# Fitting a nanobody to a DUF1844 protein

The site on this DUF1844 domain-containing protein from Desulfovibrionales posed a mixed chemical problem. Its helices carried leucines alongside charged side chains, and its loops combined prolines with acidic residues. A binder had to cover nonpolar surface without depriving polar groups of water or another hydrogen-bonding partner.

Target sequence: MTDEGKSGCGCGGARGDATPQMPQVTFSTFILSLASSALVQLGEVPDPDTGRISENLLMGKHTIDVLTMLQDKTRACIDDDERRLLDGILYELRMKYVVKAK

Starting nanobody (VHH): EVQLVESGGGLVQPGGSLRLSCAASGFTVSNYEMGWFRQAPGQEREFVALIISILSVIDYSDSAKGRFTISRDNAKNTVYLQMNSLKPEDTGVYFCAASIVLDLNRAPSFYDYWGQGTQVTVSS

Here is the predicted structure of the unmutated complex.
């Protein structure tokens, strides 16, 4: 059906015959994954791999800075829903960081 | 041990309202991604709404937007779904679900914990 360079994929699929349960890759899911990492680093939620709460405020601040950089770089091209999500996430994370850093 | 218990379902006429509750134990709802799903007979579970309280994030399906409101009461460790302007197509079993991963997930397969469900019937 399609001839556009799919020969490397084999019989209709990527490596790994079981379909992985992966979130859709969008701007929104990406910034939420970063926000989740920041929450773990700020000690607000347990690490999903270990089940433990720990704090690394330096890493939490760094992740907030990554989100801030994304906000600045994408300002002109994201839609209103994406912008509201990113602005809200940054507001919440910054507030949590300030409380933890006191 | 995580448990989710839904309540508030019932029979209602079209245009009516219901408020569903999801009482949680074994975890703090504000730290999890909490979702409402529904399942009509012979259909797969369909996303209705989610809330990530700790980030103040709420998302709705197109069919729920404007009619349903998800909320929570942290003191009661409970999530709510206020359903207004109900239609016959809203009929189904409504499930509360929780995921430790905060990923704005609309797919049922990404939720780790599920309640038993509460029946909502909107009869014309």

All structures came from prediction and all effects from comparing the predicted interfaces, so neither was measured. Residues were numbered sequentially along each chain, not by an antibody scheme. Every mutation was made in the nanobody, and each design was compared with the parent sequence, meaning the best one so far.

In the starting model, all three nanobody binding loops (CDRs) met the target. CDR1 reached a loop, CDR2 lay against the helices, and CDR3 touched both kinds of surface.

## 1. Ile52→Leu/Leu102→Trp

Ile52 in CDR2 grazed target Leu32, while Leu102 in CDR3 lightly touched target Leu32, Ser36 and Leu39. The calculation strongly disfavored the pair of mutations. No reliable arrangement of the complex emerged. The bulky indole may have crowded the helix, although the altered branching at position 52 could also have mattered.

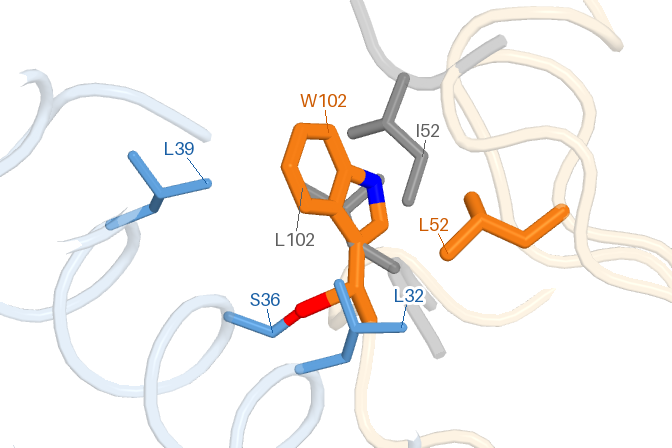
Ile52→Leu/Leu102→Trp near target Leu32, Ser36 and Leu39, with old side chains in gray, new ones in orange and target residues in blue. In every panel, a dashed line is a polar contact in that particular model; the description keeps to bonds found in a majority of the models.

## 2. Leu102→Thr

Here Leu102 alone was changed, placing a shorter, polar side chain beside target Leu32, Ser36 and Leu39. This design was disfavored, and the nanobody could not be positioned with confidence. Despite its light contacts, leucine may have supplied useful nonpolar cover or helped to shape CDR3.

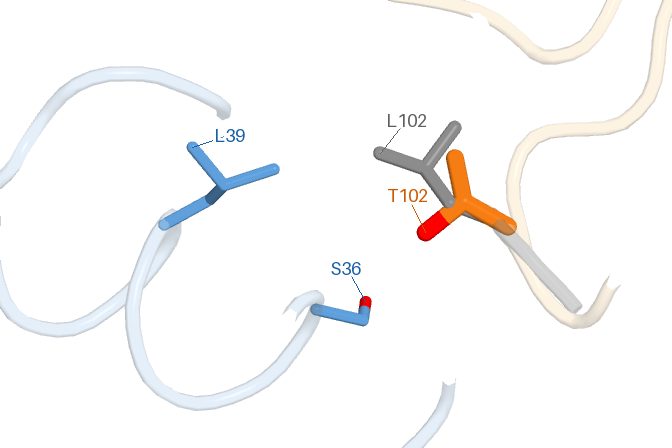
Leu102→Thr overlaid on the parent pose, beside target Ser36 and Leu39.

## 3. Leu104→Ser

Leu104 in CDR3 rested against target Leu32 before being replaced by a small, polar serine. The calculation was essentially indifferent, and the parent sequence was retained. Ser104 had no consistent partner, and nanobody Asn31 lost its contact with target Val45. The leucine's packing therefore appeared dispensable.

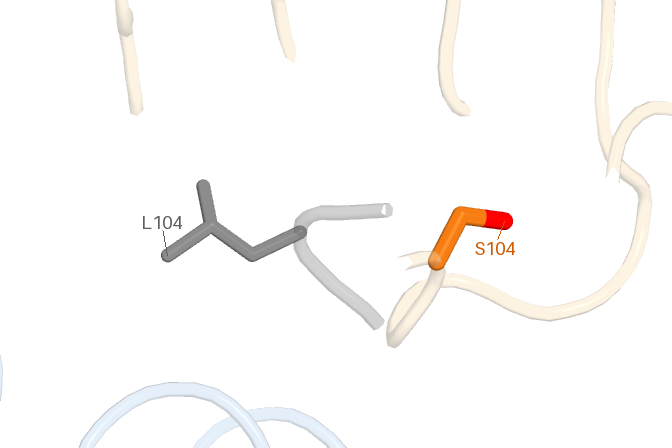
Leu104→Ser, with the parent overlaid on the new pose and no target residue near enough to draw.

## 4. Leu104→Val

The same leucine facing target Leu32 became valine, which was shorter but still nonpolar. The mutation was disfavored and left the binding geometry uncertain. Because serine had been tolerated, lost bulk was a poor explanation. Valine's branching at the β-carbon, next to the backbone, may instead have strained the loop.

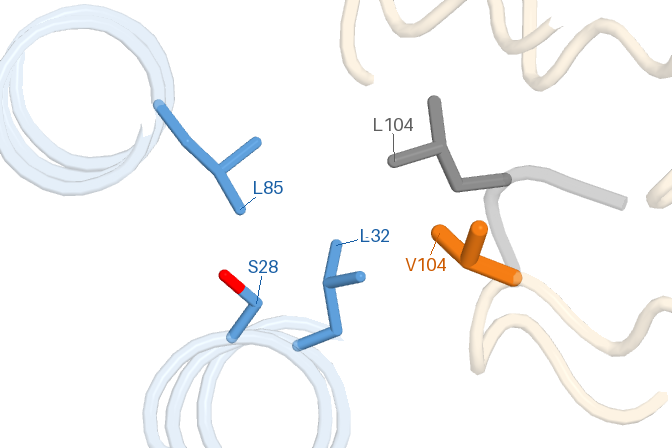
Leu104→Val with target Ser28, Leu32 and Leu85.

## 5. Ser109→Thr

This mutation added a methyl group to Ser109, a CDR3 residue with no persistent target contact. The result was about level with the parent sequence, which stayed in place. Thr109 also found no lasting partner, suggesting that the methyl group had little to do at the interface.

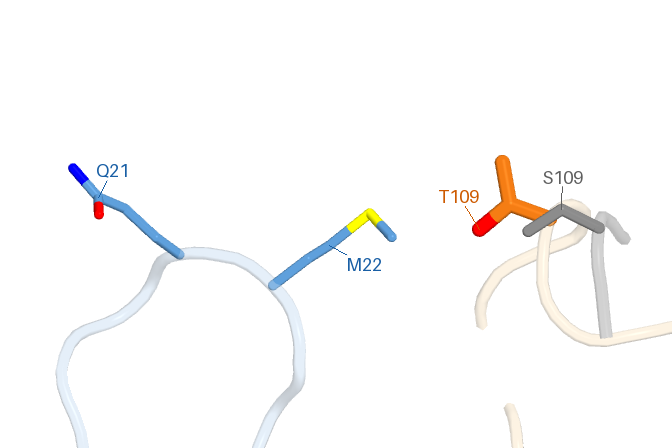
Ser109→Thr with target Gln21 and Met22.

## 6. Asn31→Trp/Leu55→His

Asn31 in CDR1 touched target Val45, and Leu55 in CDR2 nestled among target Ala35, Leu39 and Leu93. Replacing both was heavily disfavored by the calculation, which gave no dependable pose. A polar imidazole plausibly suited that nonpolar patch poorly, but its effect could not be separated from that of the large tryptophan.

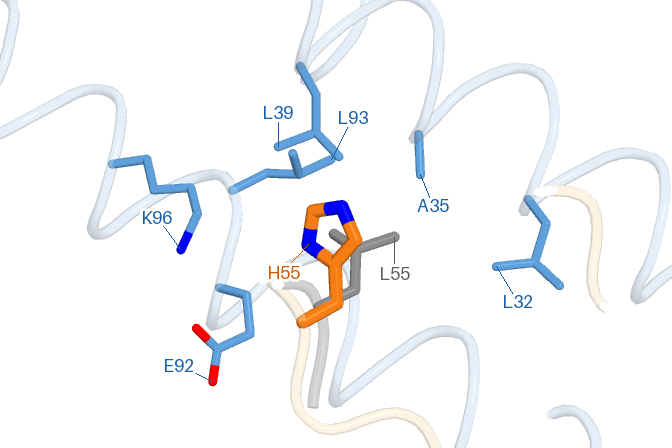
Leu55→His overlaid on the parent pose, among target residues including Ala35, Leu39 and Leu93.

## 7. Leu104→Asn/Phe110→Tyr

Two CDR3 residues became more polar: Leu104, which contacted target Leu32, and Phe110, which lay against target Pro23. The calculation disfavored this design and could not place it reliably. Since position 104 had accepted serine, the added tyrosine hydroxyl was a possible cause, though asparagine might have carried its own cost.

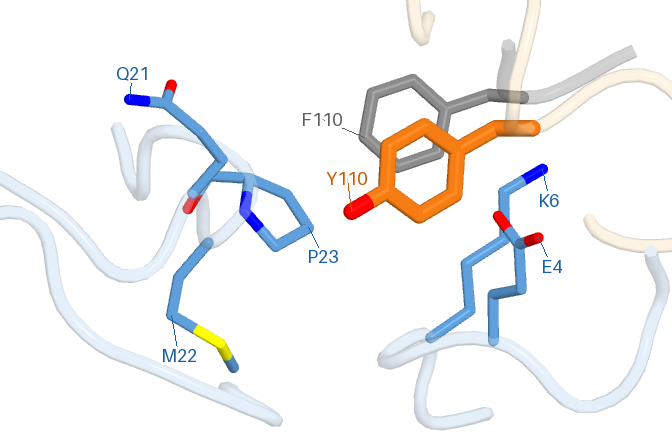
Phe110→Tyr near target residues including Gln21, Met22 and Pro23.

## 8. Ile52→Tyr/Leu104→Val

Both original residues met target Leu32, Ile52 only marginally and Leu104 more fully. Their joint replacement was strongly disfavored, with no trustworthy pose to inspect. Valine had already been unfavorable alone, so the larger penalty suggested that an aromatic ring at position 52 added a further difficulty, perhaps crowding.

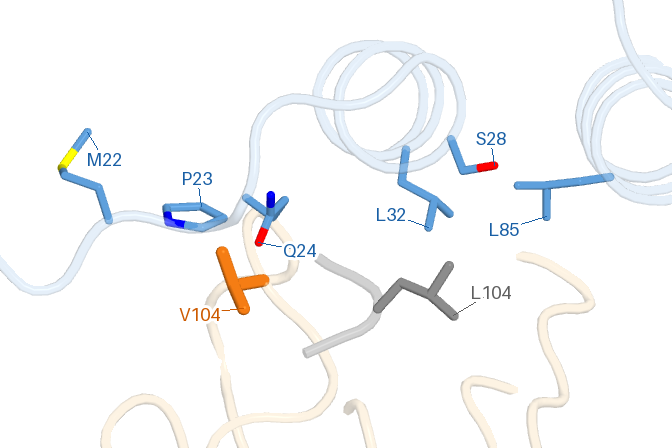
Leu104→Val overlaid on the parent pose, with target residues including Ser28, Leu32 and Leu85.

## 9. Leu104→Val/Ser109→His

Valine again replaced the leucine beside target Leu32, while histidine replaced Ser109, which lacked a regular partner. The combination was disfavored, leaving the starting nanobody as the parent sequence. Its placement was unresolved. The outcome resembled that of valine alone, so histidine offered no evident compensation.

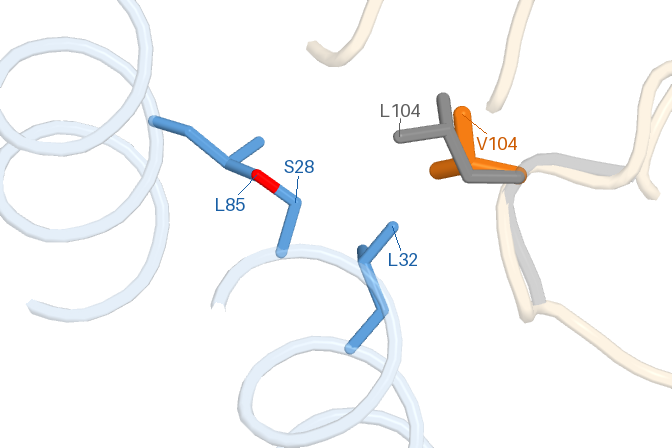
Leu104→Val superimposed on the parent pose, near target Ser28, Leu32 and Leu85.

## 10. Ile54→Val/Val101→Tyr

Ile54 in CDR2 lay against target Leu39 and Lys96 and made a backbone hydrogen bond to that lysine. Val101 in CDR3 had no stable target contact. The calculation favored the double mutation, and it became the parent sequence.

Val54 kept the hydrogen bond and the contact with target Leu39, while its other packing partner changed from Lys96 to Val45. Tyr101 reached target Pro48. Aromatic rings often sit well against proline, which offered one plausible explanation, but neither mutation was tested alone.

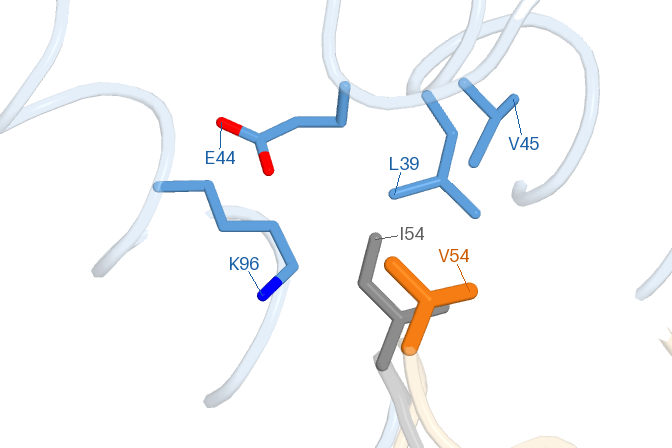
Ile54→Val with target Leu39, Glu44, Val45 and Lys96.

## 11. Ile100→Arg

Ile100 in CDR3, which leaned on target Pro48 in the new parent sequence, was exchanged for a long, positively charged residue. This mutation was favored and carried forward. Arg100 formed a hydrogen bond to the backbone of target Pro48. The gain probably reflected arginine's ability to donate to a loop carbonyl, which an isoleucine side chain could not do.

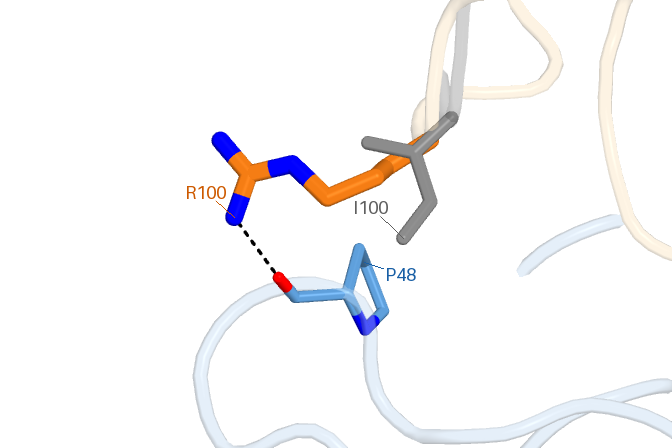
Ile100→Arg beside target Pro48.

## 12. Leu55→His/Tyr101→Met

Leu55 occupied the nonpolar patch around target Ala35 and Leu39. Tyr101 touched target Pro48 and by now also hydrogen-bonded to target Asp49. The design was strongly disfavored, and no convincing complex was obtained. Methionine lacked tyrosine's ring and hydroxyl, while histidine again brought polarity to a hydrophobic surface, so either could have contributed.

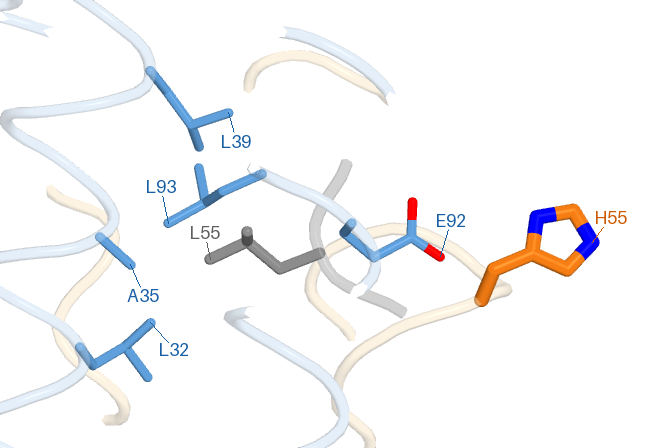
Leu55→His superimposed on the parent pose, with target Leu32, Ala35, Leu39, Glu92 and Leu93.

## 13. Val54→Arg/Val57→Ile

Within CDR2, Val54 contacted target Leu39 and Val45 and hydrogen-bonded through its backbone to target Lys96, while Val57 met target Leu85. Enlarging both was disfavored by the calculation.

Both positions kept those contacts, and Arg54 even added a salt bridge to target Glu44, but nanobody Leu55 lost touch with target Leu93. The contacts did not clearly explain the result. Partly burying a charge may have cost more than the salt bridge returned.

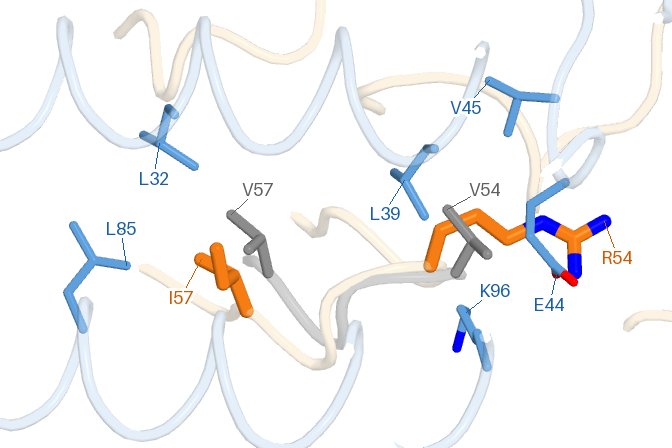
Val54→Arg/Val57→Ile with target residues including Leu39, Glu44, Val45, Leu85 and Lys96.

## 14. Leu102→Thr

This mutation recurred in the updated parent sequence, where Leu102 still only brushed target Leu32, Ser36 and Leu39. This time it was strongly disfavored.

Thr102 hydrogen-bonded to target Ser36, and the nanobody shifted. Its Asp103 gained contact with target Ser33, while its Asn31 and Phe110 lost contacts with target Pro46 and Met22, respectively. As in design 2, leucine seemed to support the overall fit in a way that threonine could not.

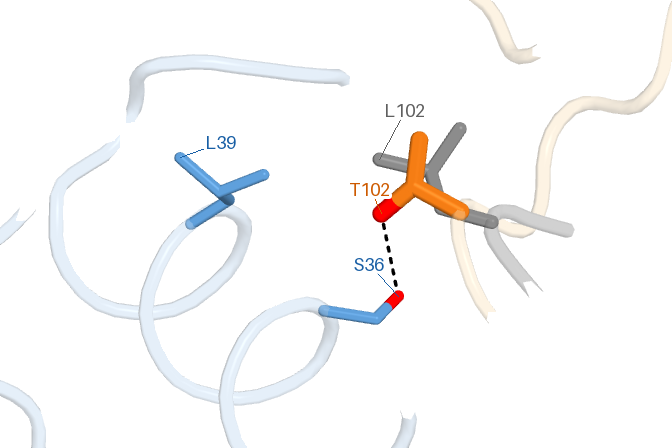
Leu102→Thr beside target Ser36 and Leu39.

## 15. Asn31→Thr/Val57→Ile

Asn31 lay against target Val45 and Pro46, and Val57 against target Leu85. The calculation favored these mutations together, and both entered the parent sequence.

The new residues kept the same partners. Nanobody Arg100 gained packing against target Pro48, while nanobody Leu55 again lost target Leu93, so that contact appeared inessential. Threonine's methyl group and isoleucine's extra carbon may have improved the nonpolar fit, though their shares were unknown. Ile57's presence here also made Arg54 the likelier liability in design 13.

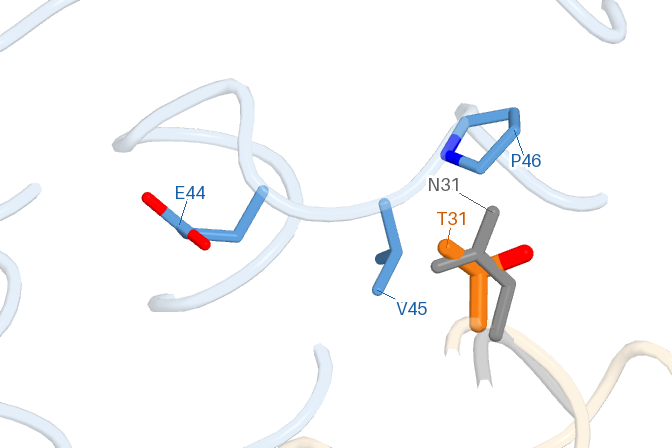
Asn31→Thr with target Glu44, Val45 and Pro46.

## 16. Leu55→Arg/Phe110→Leu

Leu55 covered target Ala35 and Leu39, while Phe110 rested on target Met22 and Pro23. This pair of mutations was disfavored by a wide margin, and its pose remained uncertain. Placing a charge on the nonpolar patch was a likely cost, as was removing the aromatic ring from the target loop.

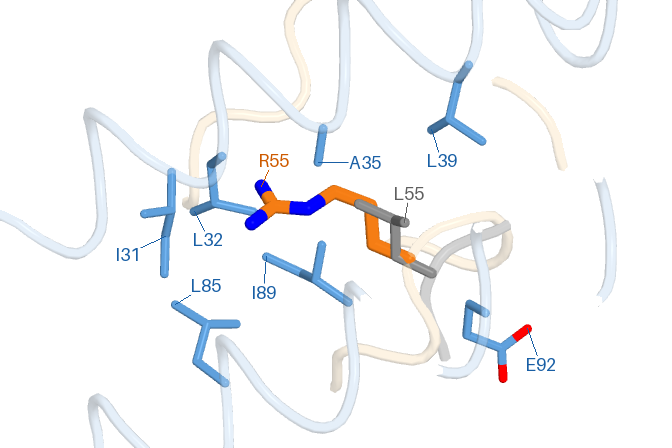
Leu55→Arg overlaid on the parent pose, among target residues including Ala35, Leu39, Ile89 and Glu92.

## 17. Leu55→Val/Tyr101→Asp

The leucine on target Ala35 and Leu39 was shortened, and the tyrosine engaging target Pro48 and Asp49 became acidic. The calculation strongly disfavored the result and settled on no reliable geometry. Valine may have fallen short of the helix, and Asp101 may have been repelled by target Asp49.

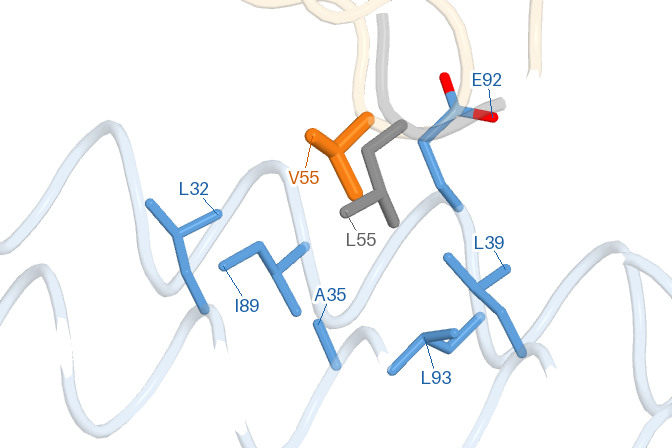
Leu55→Val with target residues including Ala35, Leu39 and Leu93.

## 18. Val54→Ile/Tyr101→Ile

Val54, beside target Leu39 and Val45, reverted to isoleucine. Another isoleucine replaced Tyr101, the partner of target Pro48 and Asp49. The design was disfavored and was not kept.

Ile54 retained the backbone hydrogen bond to target Lys96 and touched target Leu39, Glu44 and Lys96, whereas Ile101 made no sustained contact. Roughly reversing design 10 thus supported the value of Val54 and Tyr101 as a pair without separating their roles.

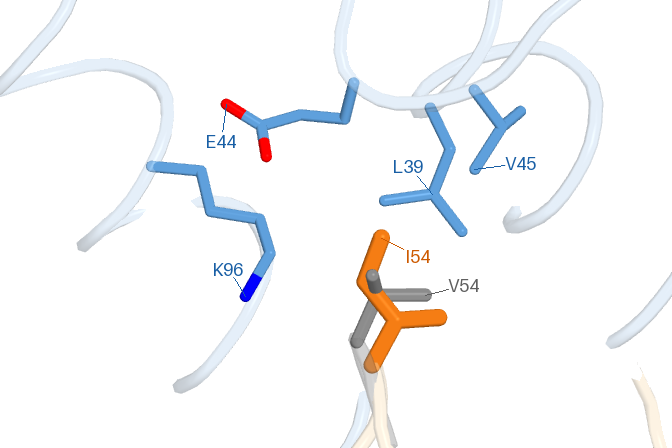
Val54→Ile with target Leu39, Glu44, Val45 and Lys96.

## The resulting nanobody

Design 15 was the best overall, carrying Asn31→Thr/Ile54→Val/Val57→Ile/Ile100→Arg/Val101→Tyr. It was strongly favored over the starting nanobody, although its interface was predicted with only moderate confidence.

Final sequence: EVQLVESGGGLVQPGGSLRLSCAASGFTVSTYEMGWFRQAPGQEREFVALIISVLSIIDYSDSAKGRFTISRDNAKNTVYLQMNSLKPEDTGVYFCAASRYLDLNRAPSFYDYWGQGTQVTVSS

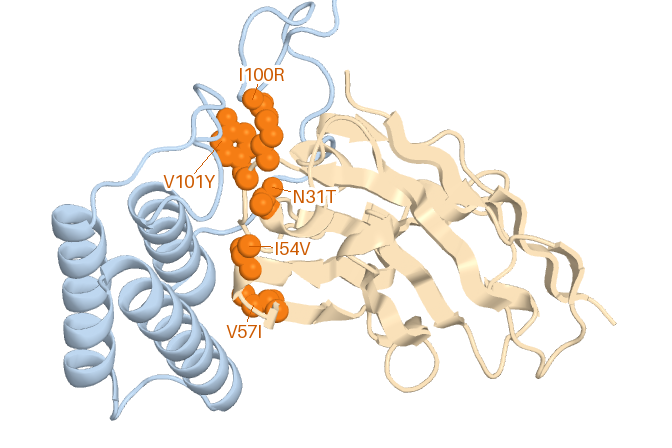
The whole final complex, with the target in pale blue, the nanobody in pale orange and side chains that differ from the start as orange spheres.

## What this target wanted from a binder

Against the helices, the predictions favored aliphatic side chains in CDR2: Val54 on target Leu39 and the nearby loop's Val45, Leu55 on target Ala35 and Leu39, and Ile57 on target Leu85. Hydrogen bonds accompanied this packing, linking nanobody Ser56 to target Glu92 and the backbones of nanobody Val54 and Leu102 to target Lys96 and Ser36, respectively.

Against the loops, they favored a side-chain hydrogen-bond donor, Arg100, for the backbone of target Pro48. The preferred nanobody also placed a compact Thr31 on target Val45 and Pro46, the ring and hydroxyl of Tyr101 at target Pro48 and Asp49, and aromatic Phe110 on target Met22 and Pro23. Evidence for these last three, as for positions 54, 55 and 57, came only from paired mutations.

The predictions argued against threonine at nanobody position 102 and valine at 104, although serine at 104 and threonine at 109 were tolerated. Every design that replaced nanobody Ile52, Leu55, Tyr101 or Phe110 was disfavored, always alongside a second change. Overall, the predictions favored keeping the side chains around target Leu39 nonpolar and moderate in size, even when a polar replacement offered a new hydrogen bond or salt bridge.